The target is a DUF4430 domain-containing protein from Percomorphaceae.

Target sequence: MALRTSALLSVGFFLLLTCGALTDTDEGSLSIKLSVENEQSNEPLKSYSSSVVKGGVLLGALRRLHDAQHDFKFTVKEDPNFGLFLESVNGVAGNKDEKTYWEILSESSGEFNRLDVGIGCYMPKADEHIVLRYTTWSPQQ

Starting minibinder sequence: MSEYLISAEKIIKFFKTVDFGEILQNIGLPPKVLKSIDFMSKESKKELLKIIEEQIKKAEEEGLKGSPVYENLLKVKEQIEKTL

Modelled complex:
């Protein structure tokens, strides 16, 4: 799709007749699917759609989702040198006394892979399925 | 050095205070952190190594040997030992 927005206002006319289709707008944006799963509860998995700009990081997708969905909330903990850590999702926070945390995974064809960097650095691929999973690092508590 | 290496004090403080959940969310260390560790004094590397070994021991006591958190801690230990 050719990107031609300079005549934005006239492009509206053409939608008509030309290129456009409207919308060459967000050719640098990648769609992702994001799911929230709590292994410490019986609540069903909840899935959302979000996006990042091309070259953007997962944090951007979380922020866009928060802006678009009133029932999605998250908090982060920041270290200036080590990056951002996902602290809570939908009011549920990691708790080191309970040995719980938010695991961040990429899912493809039933395989789950841990991300190799945090949400402030990870650049999703188009149509990637990201899973935020509340879980424990302890095999048994 | 103009490249803004992270001070040994800040790196040591991070590993003193990090929990396993944070380690698990950041499997790879940022390249700037890895470079900063390589440039630490021998004395500072020994101090960091002691802290990492304490974290490894804690993971073992919790039954986490072979887990991702344990593997991440071993990678940090290896990086430190490589340049001692």
């Amino acid at each position: 799709m050719a990107l031609r927005t300079s005549a934005l206002l006239s492009v509206g006319f053409f939608l008509l007749l030309t290129c456009g289709a409207l919308t060459d707008t967000d050719e640098g944006s990648l769609s992702i699917k994001l799911s929230v799963e709590n292994e410490q509860s019986n609540e069903p998995l909840k899935s959302y759609s979000s996006s990042v700009v091309k070259g953007g990081v997962l944090l951007g997708a979380l922020r866009r989702l928060h802006d678009a969905q009133h029932d999605f909330k998250f908090t982060v903990k920041e270290d200036p040198n080590f990056g951002l850590f996902l602290e809570s999702v939908n009011g549920v926070a990691g708790n080191k006394d309970e040995k719980t945390y938010w695991e961040i995974l990429s899912e493809s064809s039933g395989e789950f892979n841990r991300l190799d960097v945090g949400i402030g650095c990870y650049m999703p691929k188009a149509d990637e399925h990201i899973v935020l999973r509340y879980t424990t690092w302890s095999p048994q508590q | 050095m103009s490249e803004y290496l992270i001070s040994a004090e800040k790196i040591i403080k991070f590993f003193k205070t990090v929990d396993f959940g944070e380690i698990l969310q950041n499997i790879g260390l940022p390249p700037k952190v890895l470079k900063s560790i390589d440039f630490m004094s021998k004395e500072s590397k020994k101090e960091l190594l002691k802290i990492i070994e304490e974290q490894i021991k804690k993971a073992e006591e919790e039954g986490l040997k072979g887990s991702p958190v344990y593997e991440n801690l071993l990678k940090v230990k290896e990086q430190i030992e490589k340049t001692l």

Every structure and outcome here is a computer's prediction of the interface, with no laboratory measurement behind it.

## F14L and V33N

Our calculations indicate that F14L with V33N strongly disfavors complex formation. In the starting binder, Phe14 lies against the target's Asp79, Phe82 and Phe85, and Val33 also meets Phe82. The variant cannot be placed reliably, perhaps because a smaller side chain and a polar one cover this aromatic patch poorly.

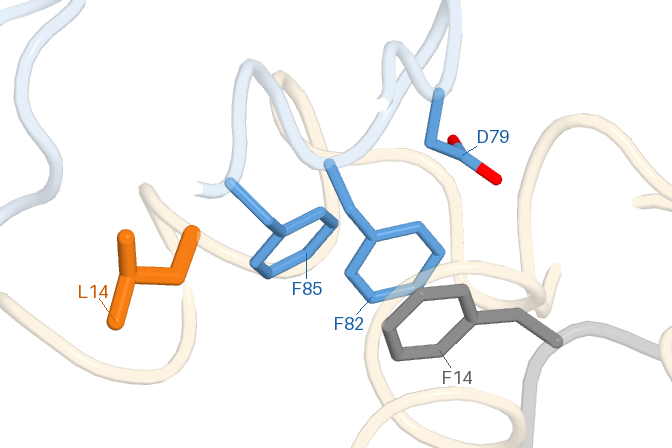
F14L near target Asp79, Phe82 and Phe85, overlaid on the earlier pose, with the old side chain gray, the new orange and the target blue. In every panel, a dashed line is a polar contact in that particular model; the text follows the consensus of the predictions, so the two can differ.

## F14Q and L64F

Once F14Q and L64F are introduced, the predicted binding is weaker. The binder shifts: residue 14 leaves its aromatic neighbors for target Pro80, and residue 64 trades Trp137 and Pro139 for Lys99. Either mutation could be responsible, and we keep the starting design.

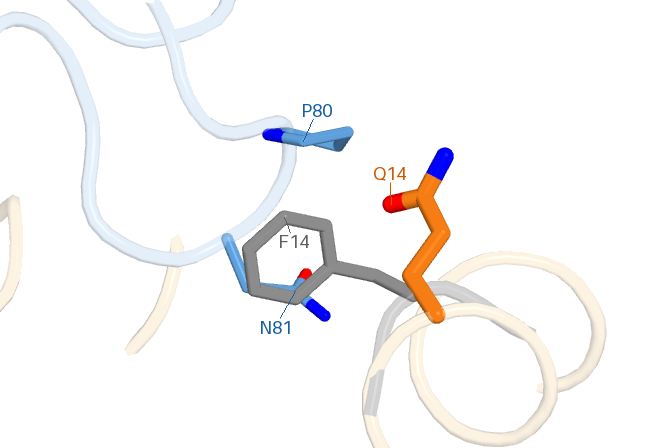
F14Q near target Pro80 and Asn81, with the old binder overlaid on the new pose.

## D19S and L29I

With D19S and L29I, the binder is predicted to far outperform the starting design. Ser19 keeps the loop's contact with target Lys96 and adds Trp137, while Ile29 gives up the contact with Phe82. A small, uncharged serine may fit beside tryptophan better than aspartate does, though we cannot separate the mutations. Both are carried forward.

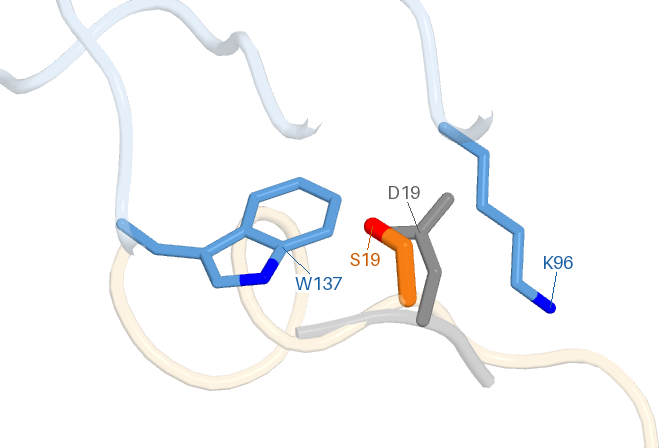
D19S beside target Lys96 and Trp137.

## F20Y and N26G

The calculations indicate that F20Y with N26G greatly disfavors binding. Tyr20 still meets target Trp137, as phenylalanine did. But the binder's Asn26 was hydrogen-bonded to the backbone of target Phe82, and glycine only brushes Asp116 through Gly118. The missing bond and a floppier loop are plausible causes.

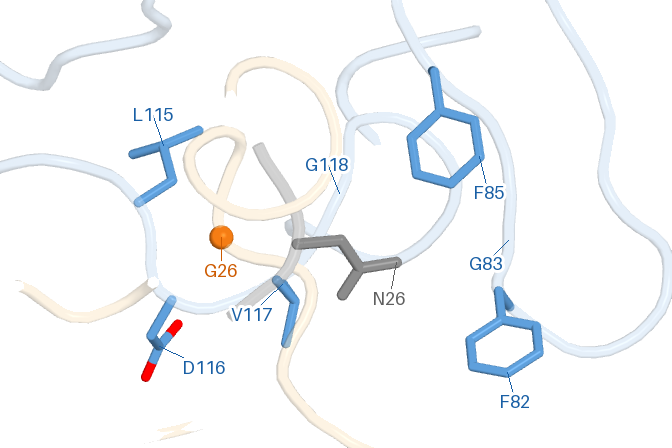
N26G among target Phe82, Phe85 and Asp116 through Gly118.

## L24E and V33I

With L24E and V33I in place, we expect a much weaker binder. Ile33 retains target Phe82, while Glu24 keeps Tyr101 and gains a salt bridge to Arg114. That new bridge may not repay the cost of stripping water from a charge beside an aromatic ring.

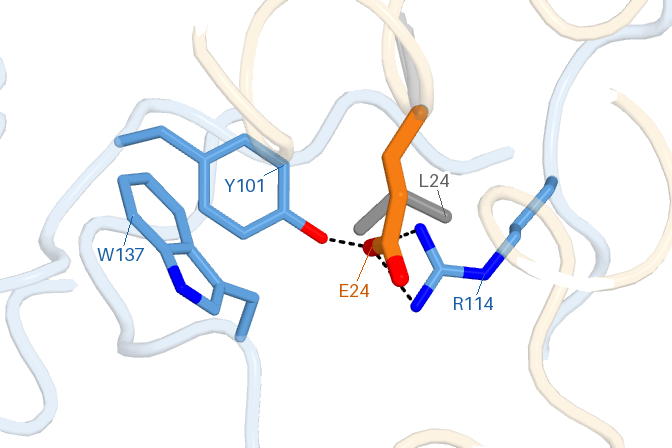
L24E near target Tyr101, Arg114 and Trp137.

## G21A and N26H

The variant carrying G21A and N26H falls far below the best design so far in the predictions. Ala21 presses against target Phe85, Tyr101 and Trp137, where glycine made little contact. His26 loses the hydrogen bond to the target backbone, and the binder's Ser19 loses Lys96 and Trp137. Added bulk may be prying the surfaces apart.

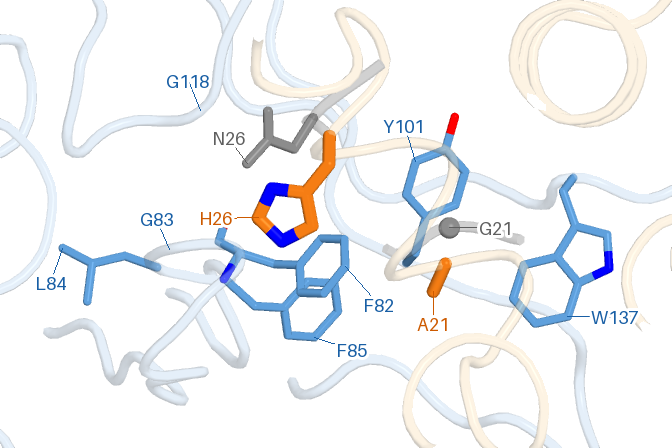
G21A and N26H near target Phe82, Phe85, Tyr101 and Trp137.

## F14Y and I27V

Our calculations find F14Y with I27V roughly neutral for complex formation. Tyr14 holds target Phe82 but loses Asp79 and Phe85, and Val27 grazes Asp116 just as isoleucine did. Keeping an aromatic ring at 14 may be enough. We do not adopt this pair.

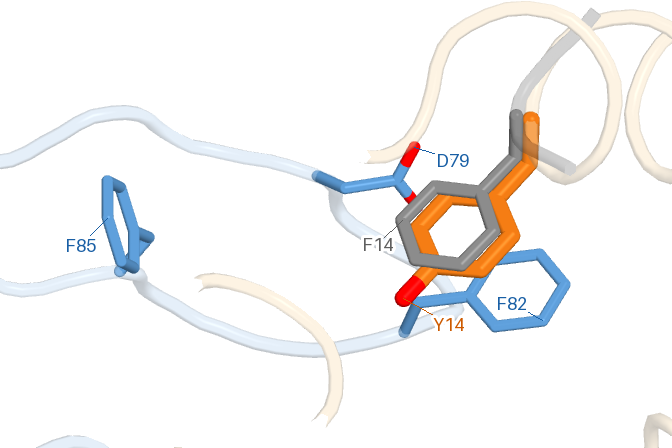
F14Y beside target Asp79, Phe82 and Phe85.

## I6Q and Q25H

Once I6Q and Q25H are made, the modelled binding weakens sharply. Residue 6 lets go of target Asn81. The binder's Gln25 rested against Phe85, Leu86 and Ile104 and hydrogen-bonded to the backbones of Leu86 and Trp102. Histidine loses Ile104 and the Trp102 bond, suggesting that its ring cannot copy glutamine's reach and geometry.

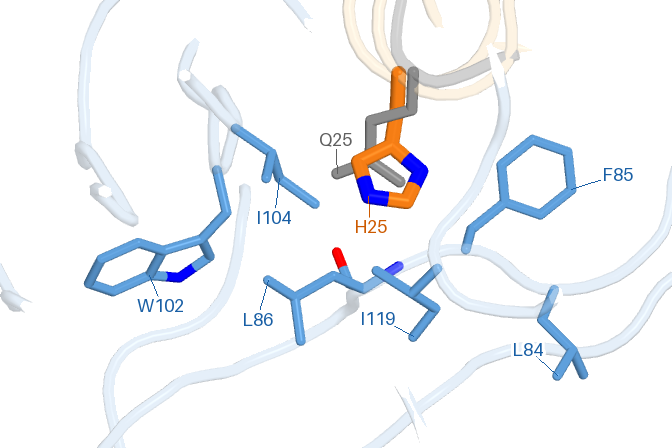
Q25H near target Phe85, Leu86, Trp102 and Ile104, with the old binder overlaid on the new pose.

## G21V and L64Y

With G21V and L64Y, the binder is predicted to do far worse than the best design so far. No dependable arrangement emerges, so we can only infer why. Valine may crowd the space between the binder's Gly21 and target Tyr101 and Trp137, or tyrosine may not fit where Leu64 meets Trp137 and Pro139.

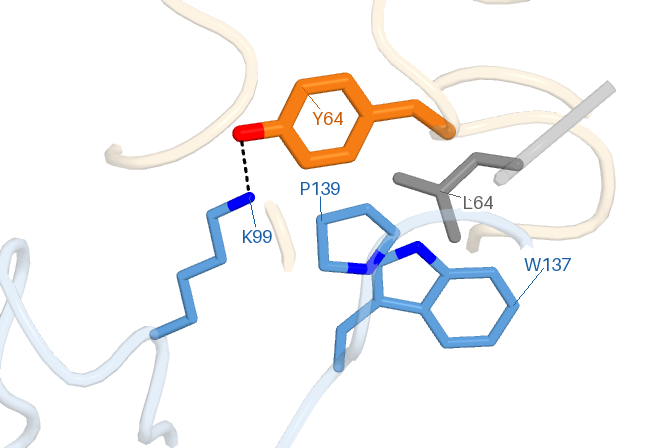
L64Y near target Lys99, Trp137 and Pro139.

## I6Q and F15V

Our calculations indicate that I6Q with F15V heavily disfavors the complex. Ile6 touched target Asn81, and Phe15, on the binder's first helix, touched Phe82. The variant's position is uncertain, but less hydrophobic cover over this target loop is a possible explanation.

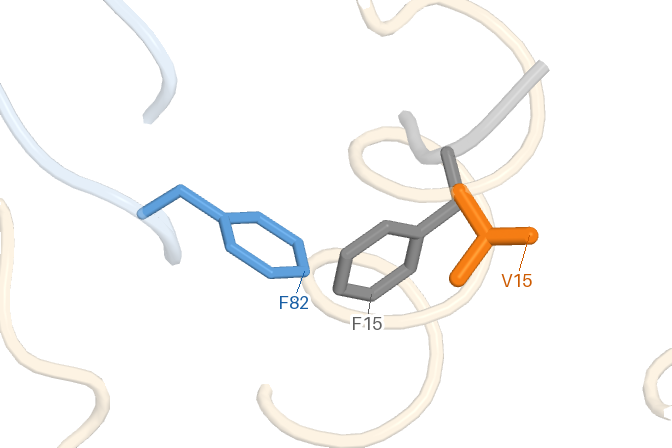
F15V near target Phe82, overlaid on the earlier pose.

## E22L and L64Y

Introducing E22L and L64Y gives a much weaker predicted binder. Leu22 still touches target Lys77 and Phe85 but cannot form glutamate's salt bridge to Lys77. Tyr64 keeps Trp137 and trades Pro139 for Lys96. The whole binder shifts, and its Phe15 loses Phe82, so the charge pair may help keep it aligned.

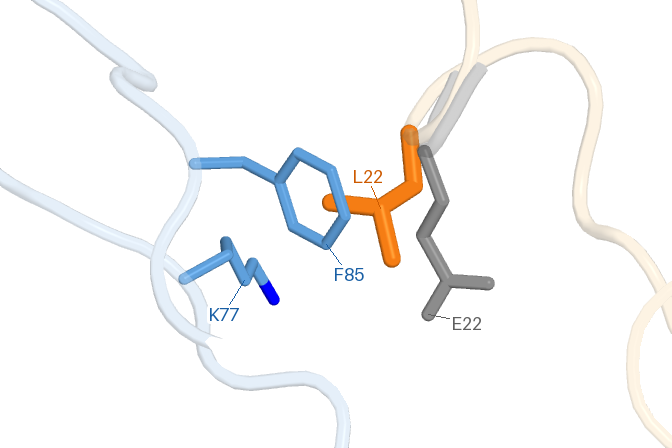
E22L beside target Lys77 and Phe85, with the old binder overlaid on the new pose.

## I6T and Q25L

The variant with I6T and Q25L trails the best design so far by a wide computed margin. It has no trustworthy placement on the target. Leucine cannot make Gln25's side-chain hydrogen bonds to the target backbone, a likely cost, though changing the binder's Ile6 beside Asn81 may also matter.

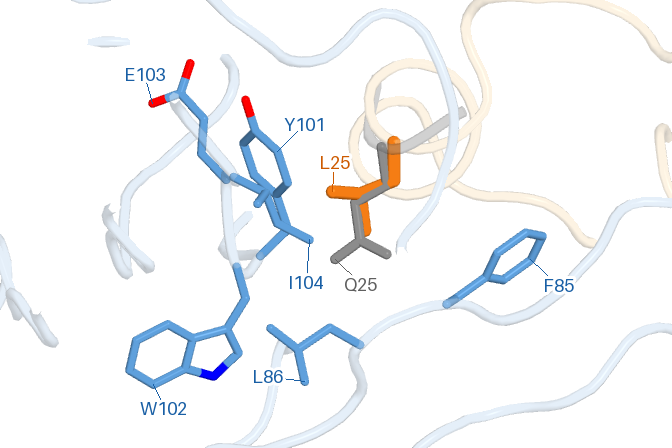
Q25L near target Phe85, Leu86, Trp102 and Ile104.

## I23L and L24F

Our calculations indicate that I23L with L24F favors complex formation. Residue 23 has no lasting target contact before or after. Leu24 met only Tyr101, whereas Phe24 also reaches Arg114 and Trp137. A broad, uncharged ring plausibly suits these aromatics and arginine's flat end. We carry both mutations forward.

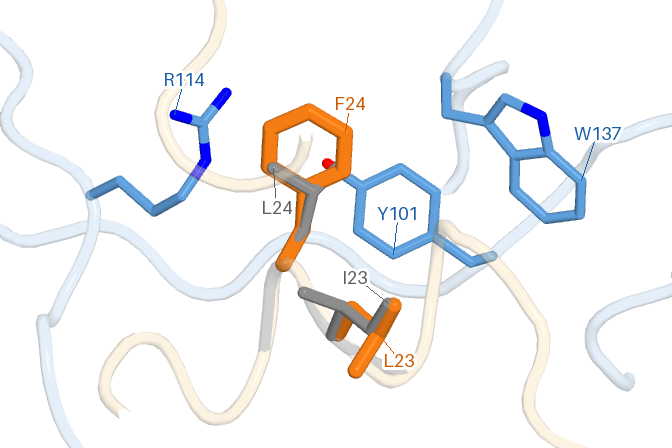
L24F and I23L near target Tyr101, Arg114 and Trp137.

## K10F and F20W

Once K10F and F20W are added, we predict far weaker binding. Residue 10 still only skims target Asn81, and Trp20 still meets Trp137. However, the binder moves, losing Thr17's hydrogen bond to Lys96, Ser19's contact with Trp137 and Glu62's with Lys99. The larger ring at 20 may be displacing its neighbors.

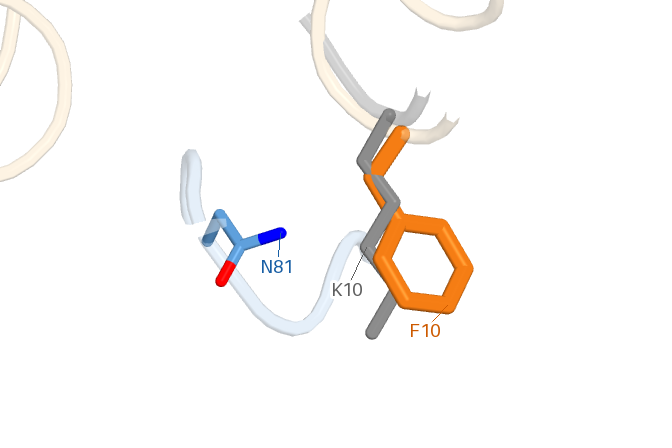
K10F beside target Asn81.

## Y4E and N26A

With Y4E and N26A, the modelled binder underperforms the best design so far. Residue 4 makes no steady contact in either form. Asn26 lay against target Phe85 and Gly118, while alanine scarcely reaches Phe85. As with glycine and histidine, the replacement seems to fit this site less well.

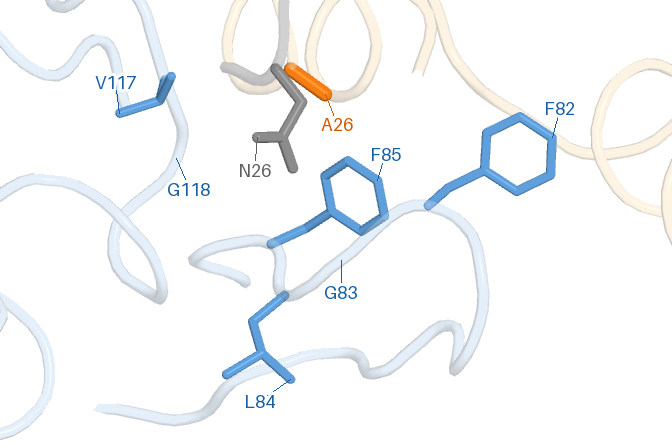
N26A near target Phe82, Phe85 and Gly118.

## M1G and I27P

The calculations indicate that M1G with I27P favors binding. Residue 1 has no steady target contact either way. Ile27 only grazed target Arg114 and Asp116, whereas Pro27 settles against Asp116. Proline may also stiffen the binder's loop in a useful shape. Both mutations are kept.

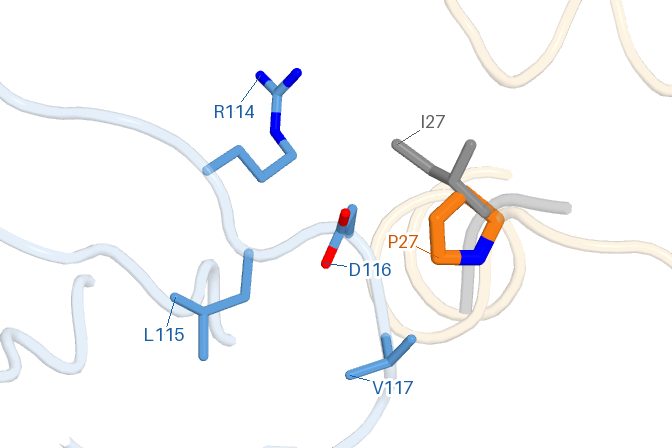
I27P beside target Arg114 and Asp116.

## The resulting design

This last variant is the best overall, combining M1G, D19S, I23L, L24F, I27P and L29I. Its interface is confidently modelled, and its predicted binding is far better than the starting design's.

Final sequence: GSEYLISAEKIIKFFKTVSFGELFQNPGIPPKVLKSIDFMSKESKKELLKIIEEQIKKAEEEGLKGSPVYENLLKVKEQIEKTL

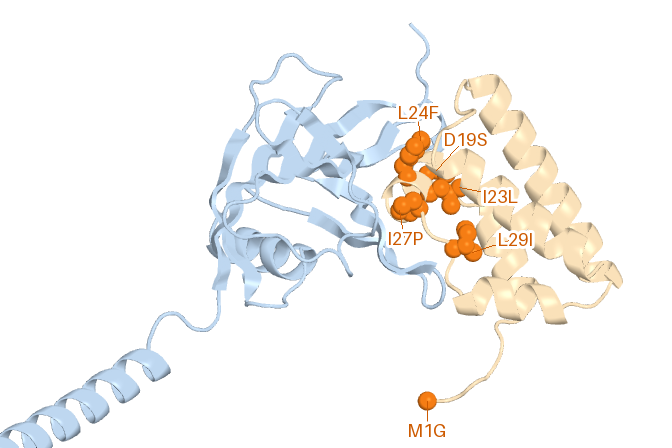
The final complex, with the target pale blue, the binder pale orange and the mutated side chains as orange spheres.

## What this target wants

Because the mutations come in pairs, each single-position preference is an inference. The predictions favor hydrophobic cover over the target's Phe82 and Phe85, supplied by aromatic rings at binder positions 14 and 15, with Pro30 and Val33 alongside and Ile6 against Asn81. Around target Tyr101 and Trp137, they favor the binder's small Ser19 and Gly21, its Phe20 and Phe24, and Leu64.

The favored polar contacts are specific. The binder's Gln25 hydrogen-bonds to the backbones of target Leu86 and Trp102, and in the final design Asn26 bonds to those of Leu84 and Gly118, with Pro27 resting on Asp116. Binder Glu22 and Glu62 pair with target Lys77 and Lys99.

The predictions argue against replacing the binder's Gln25 or Asn26, removing the charge at 22, putting glutamate at 24, enlarging residues 20, 21 or 64, or losing the rings at 14 and 15.